# Reading a nanobody interface on cytidine deaminase

The target is a cytidine deaminase from Desulforhabdus, possibly just one domain of the protein. The binding site lies near the end of this sequence, where a loop leads into a helix and then a strand. The binder is a nanobody (VHH) of 116 residues. Every structure and binding effect described here is predicted by computation, not measured.

Target sequence: MSKDQYYLRIAQAVASESKCLSRQIGAILVKDKSIISTGYNGPPRGVPHCNERYTCDAYLLESLEKVNGPREYDTTICPRRAMGFGSGEGLHFCIASHAEVNCINNAARQGIATFGSTMYLSCDILPCKSCLCEIINAGIQEVVVVEYNPYDRTSLFLIEHSGLRIRTYE

Starting binder: EVKLVESGGGLVQPGGSLRLSCAASGSNSKLYIMGWYRQTPGKQRDLVADILTTDDPEYGDSVKGRFTISRDNTKNTVYLQMNSLKPEDTAVYYCYGKKQLHDEYWGQGTQVTVSS

The two are predicted to dock like this:
């Protein structure tokens, strides 16, 4: 088993802790052959998970009622999907922080420098514009992904001009 | 290695239409961007259109509204529908694509000629 495949398994294990009702994504940071941080997507610490929002998020409930009328909601369905939004739509209803950012911030909480590290992701799409900004400014030199699929033109522009290396698992 | 194979060029009258196709083949041949450049004698290659795997097209200024690029990710194929063709569109059209940053592939080119 290659070192890349070893790190992919770990990133996937990290992803399995995500309680997101849409996608489960894991990230790890590696520096000098050591894992220095991990992160998975989810709401900030102390914030109710999306399944709980159906009982405690008045703004979400009001919004859902306007779109669908009164009804019982399947609490296993992402609120954006319950609103009828597709991929990349209605993101203002999403409260999840991304795996990439959570991984960086977990290092920060522990006082661990991220400069010169490599991020391994469990997903098949490159980081969005916002996550790329965080990755670049954190001094992460390389990102490894399951598949090289740029998120959009803006994210591609950041990659092309930043010196950030992006590759797929070997 | 990735190989790009173009088809669909030819001779057409002004105002006519052509459809170009370019298929990518070879081991590990998924390209995150595919598209078309064109070249007239004595000039550099100019972007005609390109498109990401996420169906996000970009067009050169001279072809906007007349040309439409699309792709079929299951066939690793990109298409260029060229409508309202003008003599100025006469050029060799090259398929290109990138597998990763700095990893470009080019087709042999196909001649498009717009004349009465």

Numbering is sequential along each chain, with no antibody scheme. Below, residues numbered 125 or higher are the target's, and all others are the binder's.

At the start, the binder's CDR1 loop meets E147, Y148, P150 and L156. CDR2 touches N149 and D152 and surrounds R153 with the acidic D50, D56 and E58, while CDR3 rests on Y148 and E160. Each candidate is built from the running best, initially the starting binder, and its replacements carry forward only if it takes that place.

## CDR2 and its neighbours

Could Y32→F, T53→Y, D56→W and Q100→T together boost affinity for the target?

Result: No, predicted binding stays about level. F32 in CDR1 packs against Y148, P150 and L156 just as tyrosine does, and T100 in CDR3 still rests on Y148. In CDR2, Y53 trades a hydrogen bond to N149 for packing, while W56 gives up the R153 salt bridge and leans on D152. T54 gains hydrogen bonds to the backbone of P150 and Y151, so gains and losses may cancel.

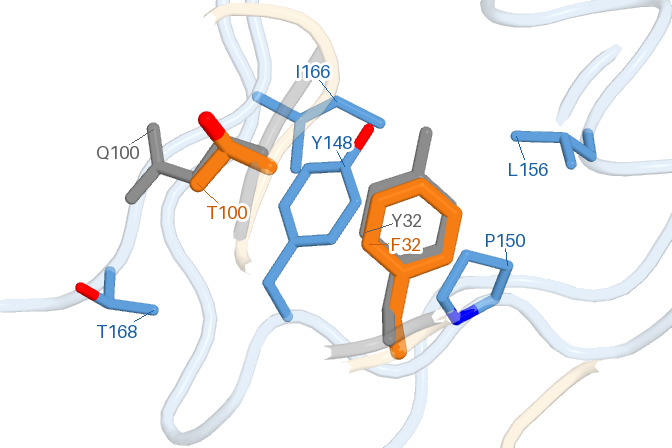
Y32→F and Q100→T near target Y148, P150 and L156, with old side chains gray, new ones orange and target residues blue. Dashes in these pictures mark polar contacts in a single prediction; the description keeps to bonds found in a majority of the models.

Could L52→Q weaken the interaction with the target?

Result: Yes, it is predicted to weaken it greatly, and no reliable bound arrangement emerges. L52 in CDR2 packs against D152 and R153. Arginine has a greasy stem beneath its charged tip, which plausibly suits leucine better than a polar amide.

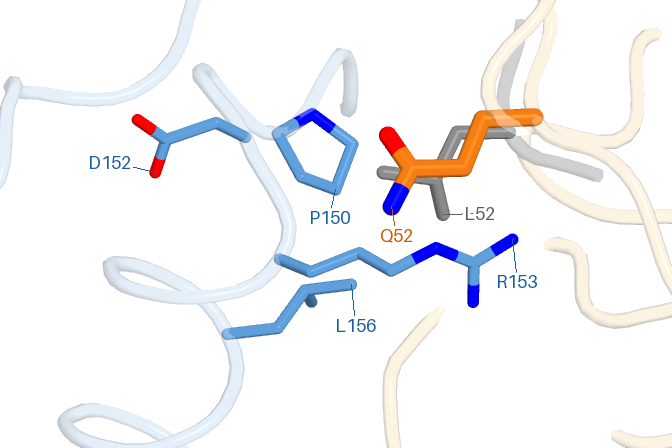
L52→Q beside target D152, R153 and L156.

How does the D50→E candidate stack up against the running best?

Result: Behind it in predicted binding. E50 in CDR2 keeps the salt bridge and backbone hydrogen bond with R153, and even adds packing. The contacts do not explain the loss, though the longer side chain may fit less comfortably.

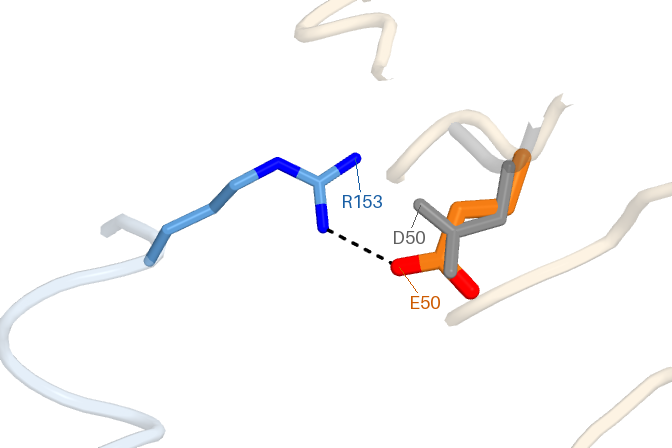
D50→E beside target R153.

With D50→Y, I51→E, L52→Q and L101→K, does the binder still hold onto the target as well as before?

Result: No, its predicted hold is far weaker, and it cannot be placed with confidence. The candidate removes the D50 salt bridge to R153, puts a charge at 51, which only grazes R153, and alters the CDR3 residue resting on E160. L52→Q is damaging by itself, so the others cannot be judged.

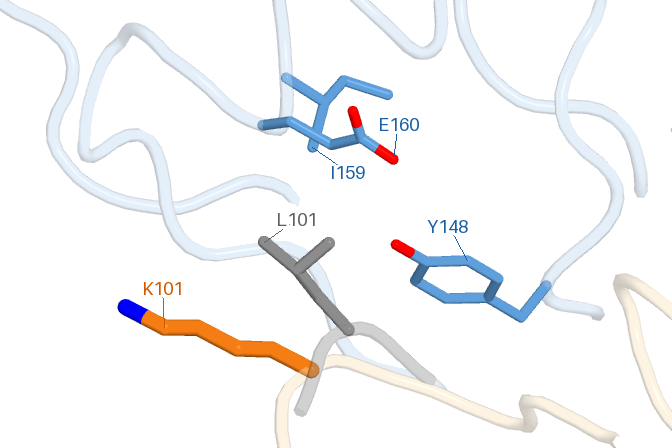
L101→K near target Y148, I159 and E160, with the candidate laid onto the earlier design's pose.

Could Y32→L, D50→E, I51→L and T53→Y strengthen binding?

Result: No, predicted binding falls sharply, again without a dependable pose. The candidate loses the aromatic ring lying against Y148, P150 and L156, along with the threonine that hydrogen-bonds to N149. It also repeats the unfavorable D50→E, so the ring's share of the loss is uncertain.

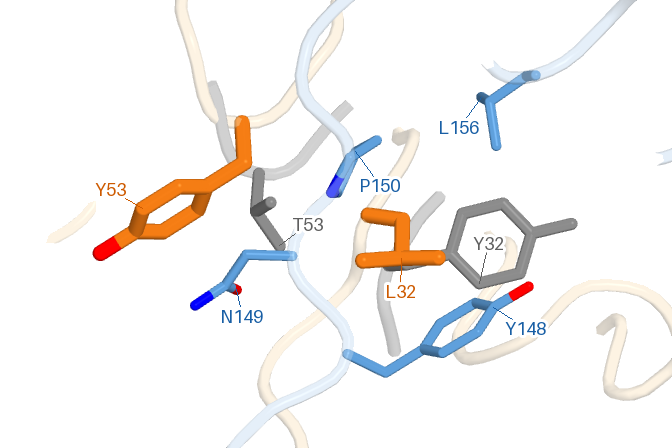
Y32→L and T53→Y near target Y148, N149, P150 and L156.

## The edges of the site

Could L101→Q weaken the interaction?

Result: Unlikely; it is predicted to strengthen it, and this candidate becomes the running best. L101 in CDR3 lies against the acidic E160. Q101 instead packs on Y148 and R165 and hydrogen-bonds to the backbone of L164 and I166, while Q100 gains a hydrogen bond to T168. An amide can both donate and accept hydrogen bonds, which probably suits the exposed backbone here.

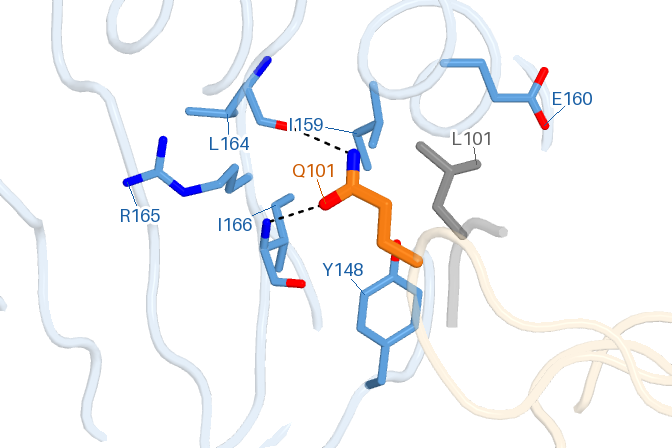
L101→Q among target Y148, E160, L164, R165 and I166.

How does K30→T compare with the running best?

Result: Roughly level in predicted binding, so K30 stays. This CDR1 lysine packs against E147 and forms a salt bridge with it, whereas threonine makes no lasting contact. The pairing apparently adds little, as is common for salt bridges open to water.

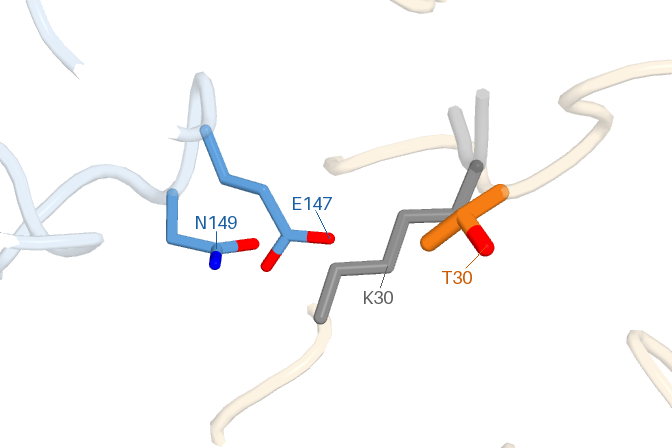
K30→T near target E147 and N149.

## Around target R153

With D50→T, L52→I, T53→V and Q100→N, does the binder hold on as well as before?

Result: No, it is predicted to hold on less well. T50 hydrogen-bonds to R153 but cannot form a salt bridge. I52 keeps leucine's contacts, V53 only brushes the target's loop, and N100 loses the bond to T168. Q101 also gains I159 but leaves Y148. The missing charge at 50 is a plausible cause, though it is not isolated.

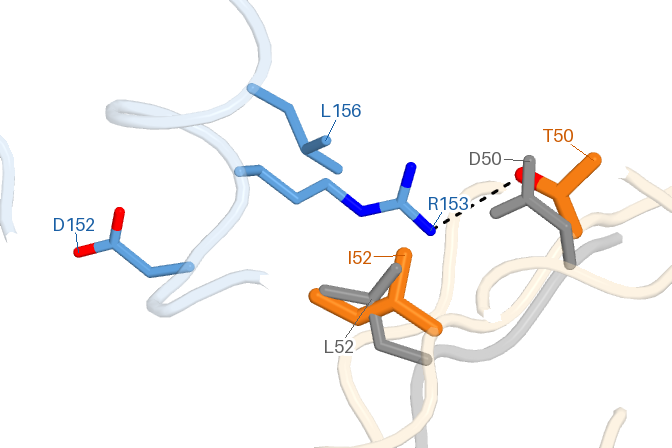
L52→I and D50→T near target D152, R153 and L156.

Could D50→K, L52→F, T54→V and D56→L boost affinity?

Result: No, predicted affinity drops steeply. Both aspartates lose their salt bridges to R153, and K50, which shares arginine's positive charge, makes no steady contact. F52 packs on R153 and L156, V54 hardly reaches the target, and CDR3 loses some contacts. Stripping negative charge from around R153 probably contributes.

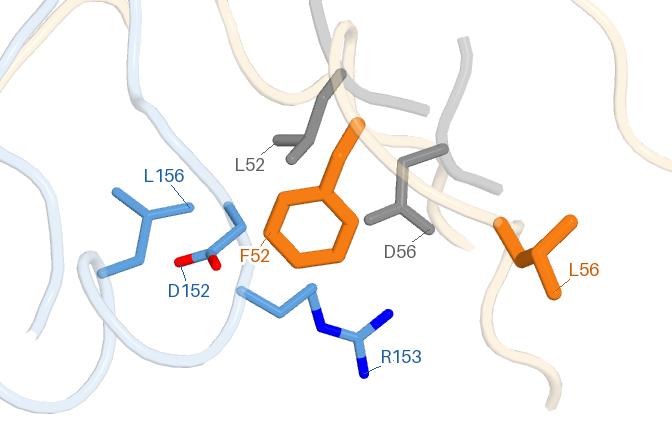
L52→F and D56→L near target D152, R153 and L156.

Could D56→N weaken the interaction?

Result: Yes, it is predicted to weaken it. N56 keeps the backbone hydrogen bond with R153 and packs on D152, but the salt bridge goes. T54 gains bonds to the target's backbone, while Q100 loses T168 and Q101 loses Y148. Charge may not be the whole story, since the earlier candidate containing D56→W stays level without it.

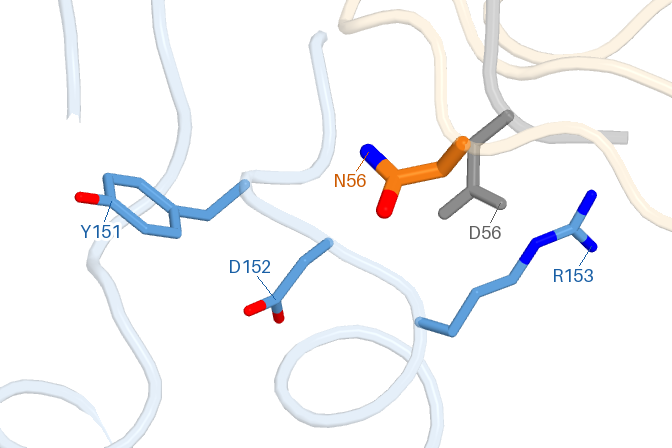
D56→N beside target Y151, D152 and R153.

How does D56→E stack up against the running best?

Result: About level in predicted binding, and D56 stays. E56 keeps the backbone hydrogen bond and packs against D152 and R153, but forms no salt bridge. That particular bridge therefore looks dispensable.

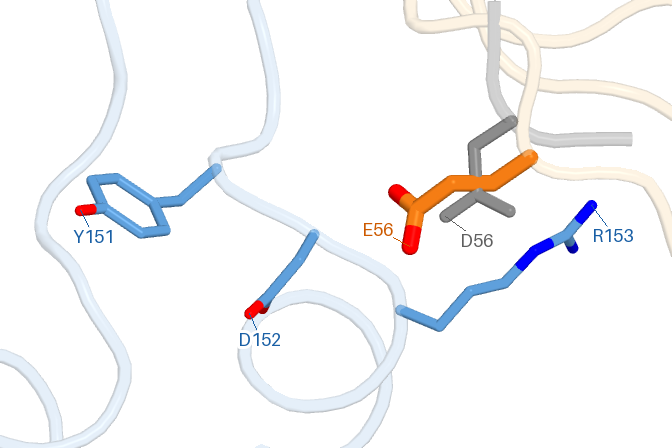
D56→E beside target Y151, D152 and R153.

Does the D50→M candidate still grip the target as well?

Result: No, its predicted grip is much weaker. Methionine makes no steady contact where aspartate pairs with R153. L52 also loses D152 and Q100 loses T168, although Q101 gains I159. Together with D50→E, this suggests that position 50 needs both a negative charge and a short reach.

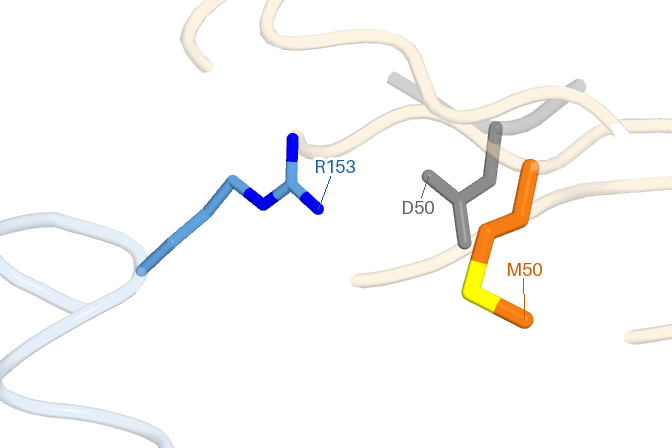
D50→M beside target R153.

## The target's loop and helix

Could Y32→F, T54→R, K98→R and Q100→D improve binding?

Result: Yes, predicted binding improves, and all four replacements enter the running best. In CDR2, where T54 only skims P150, R54 packs on N149 and Y151 and hydrogen-bonds to the Y151 backbone. In CDR3, R98 forms a salt bridge with E160, whereas K98 has no steady partner. F32 keeps tyrosine's packing, and D100 stays on Y148 but loses T168. T53 and Q101 add packing on N149 and I159, respectively. The arginines are plausible contributors, but this candidate cannot apportion credit.

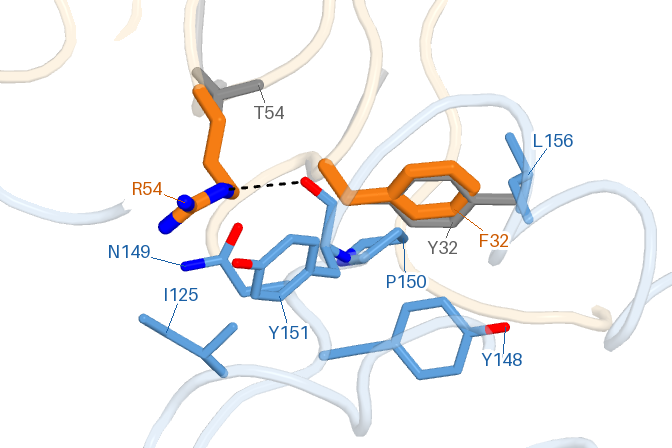
Y32→F and T54→R near target Y148, N149, P150, Y151 and L156.

Could F32→L, L52→H, R54→W and P57→Y weaken the interaction?

Result: Yes, severely by prediction, and no trustworthy pose remains. The ring at 32, the leucine against R153 and the arginine along Y151 all go at once, as does a proline that may shape CDR2. No single replacement can be blamed.

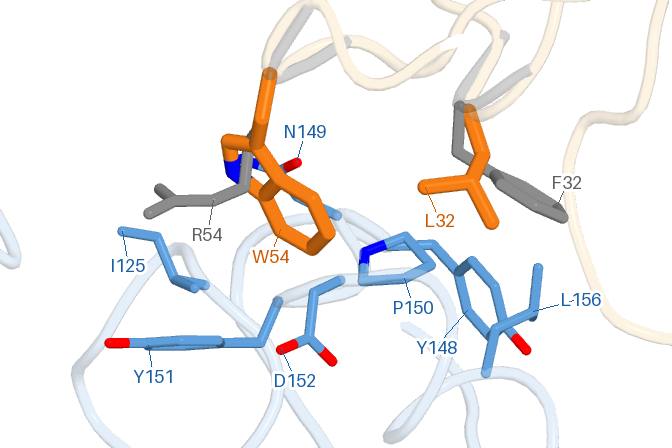
R54→W and F32→L near target Y148, P150, Y151 and L156, with the candidate laid onto the earlier design's pose.

How does R98→N compare with the running best?

Result: Far behind it in predicted binding. Short, neutral asparagine loses the salt bridge to E160 and finds no other lasting contact. Because this replacement comes alone, it is good evidence that arginine's charge and reach matter here.

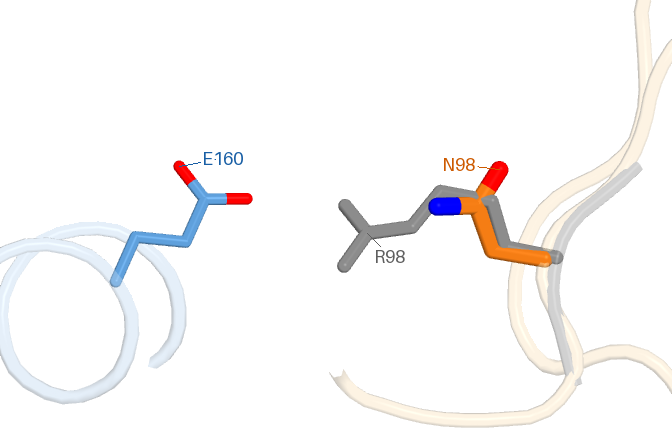
R98→N beside target E160.

With D100→T, does the binder hold on as well as before?

Result: No, its predicted hold is weaker. D100 packs against Y148, which T100 scarcely touches. Threonine does pack there in the first candidate, so its fit may depend on the surrounding residues.

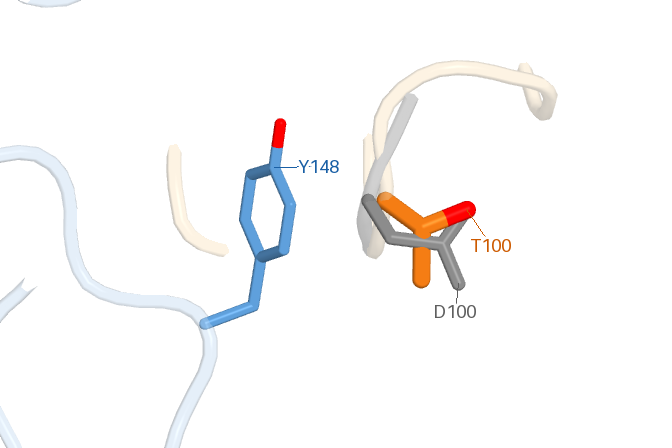
D100→T beside target Y148.

## CDR2 beside target D152 and R153

Could D56→G boost affinity?

Result: Yes, predicted affinity rises, and this candidate becomes the running best. By now D56 packs on R153 without a salt bridge, and glycine preserves the backbone hydrogen bond. Neighbouring D55 gains packing on D152, despite their like charges, and a hydrogen bond to the R153 backbone. L52 loses D152 and T53 loses N149. Glycine's flexibility may let CDR2 settle into a better shape.

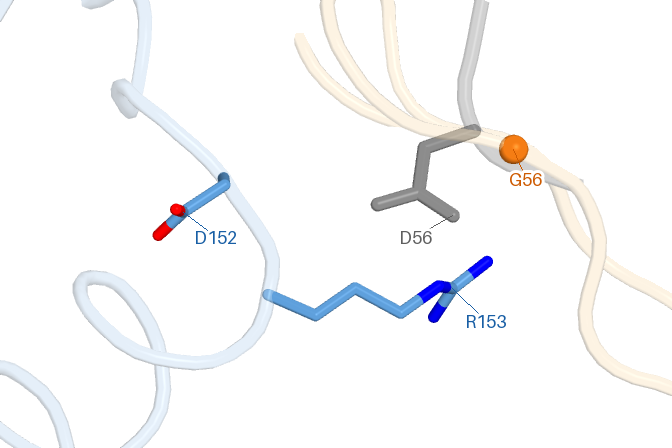
D56→G beside target D152 and R153.

Could L52→Y, T53→S, R54→I and P57→D weaken the interaction?

Result: Yes, a large loss is predicted. Y52 packs on D152 and R153, but I54 keeps none of arginine's contacts with I125, N149 and Y151. S53 loses its faint touch on N149, and D57 only grazes R153. D50 also loses its backbone hydrogen bond, and D55 leaves D152. Losing R54 is a likely factor, though it is not tested alone.

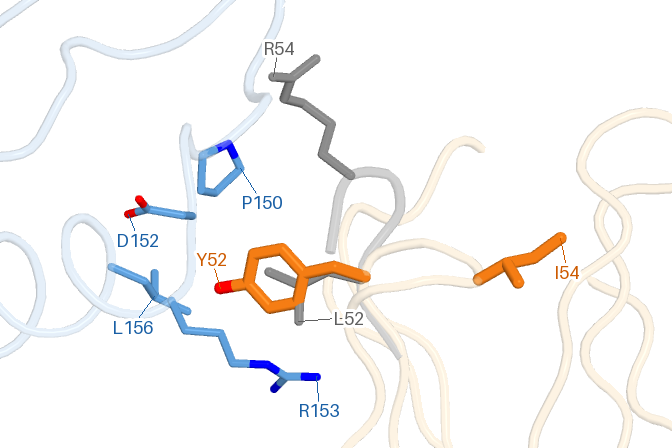
R54→I and L52→Y near target P150, D152, R153 and L156, with the old binder laid onto the new pose.

## What this target wants from a binder

The best design overall carries Y32→F, T54→R, D56→G, K98→R, Q100→D and L101→Q. Its predicted binding is far better than the starting binder's, and its interface is modelled with confidence.

Final binder: EVKLVESGGGLVQPGGSLRLSCAASGSNSKLFIMGWYRQTPGKQRDLVADILTRDGPEYGDSVKGRFTISRDNTKNTVYLQMNSLKPEDTAVYYCYGRKDQHDEYWGQGTQVTVSS

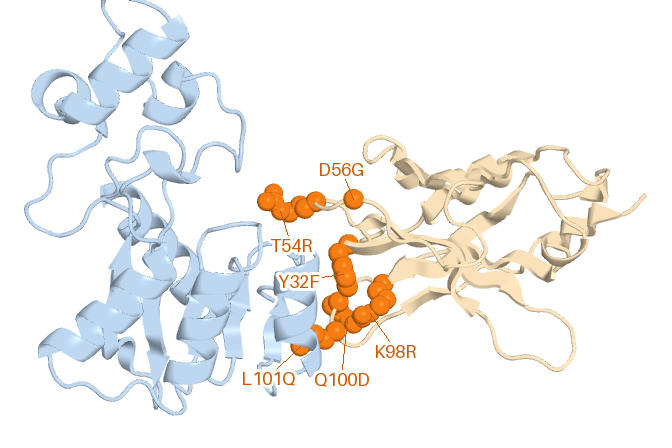
The whole final complex, with the target pale blue, the binder pale orange and the side chains that differ from the start as orange spheres.

Around target R153, the predictions favor a short acid at binder position 50, leucine at 52 and a flexible glycine at 56. E58 also forms a salt bridge there, but is never varied. In CDR3, they favor arginine at 98 to reach E160, aspartate over threonine at 100 against Y148, and glutamine at 101 to bond with the backbone of L164 and I166.

An aromatic ring at 32 against Y148, P150 and L156, and arginine at 54 along Y151, also appear favorable, although that evidence comes only from combined replacements. The K30 salt bridge to E147 seems optional.

The predictions argue against lengthening or neutralizing D50, putting a polar amide at 52, or using asparagine at 56 or 98. They also suggest judging each salt bridge separately: those from D50 and R98 appear to carry the interface, while those from K30 and D56 can be spared.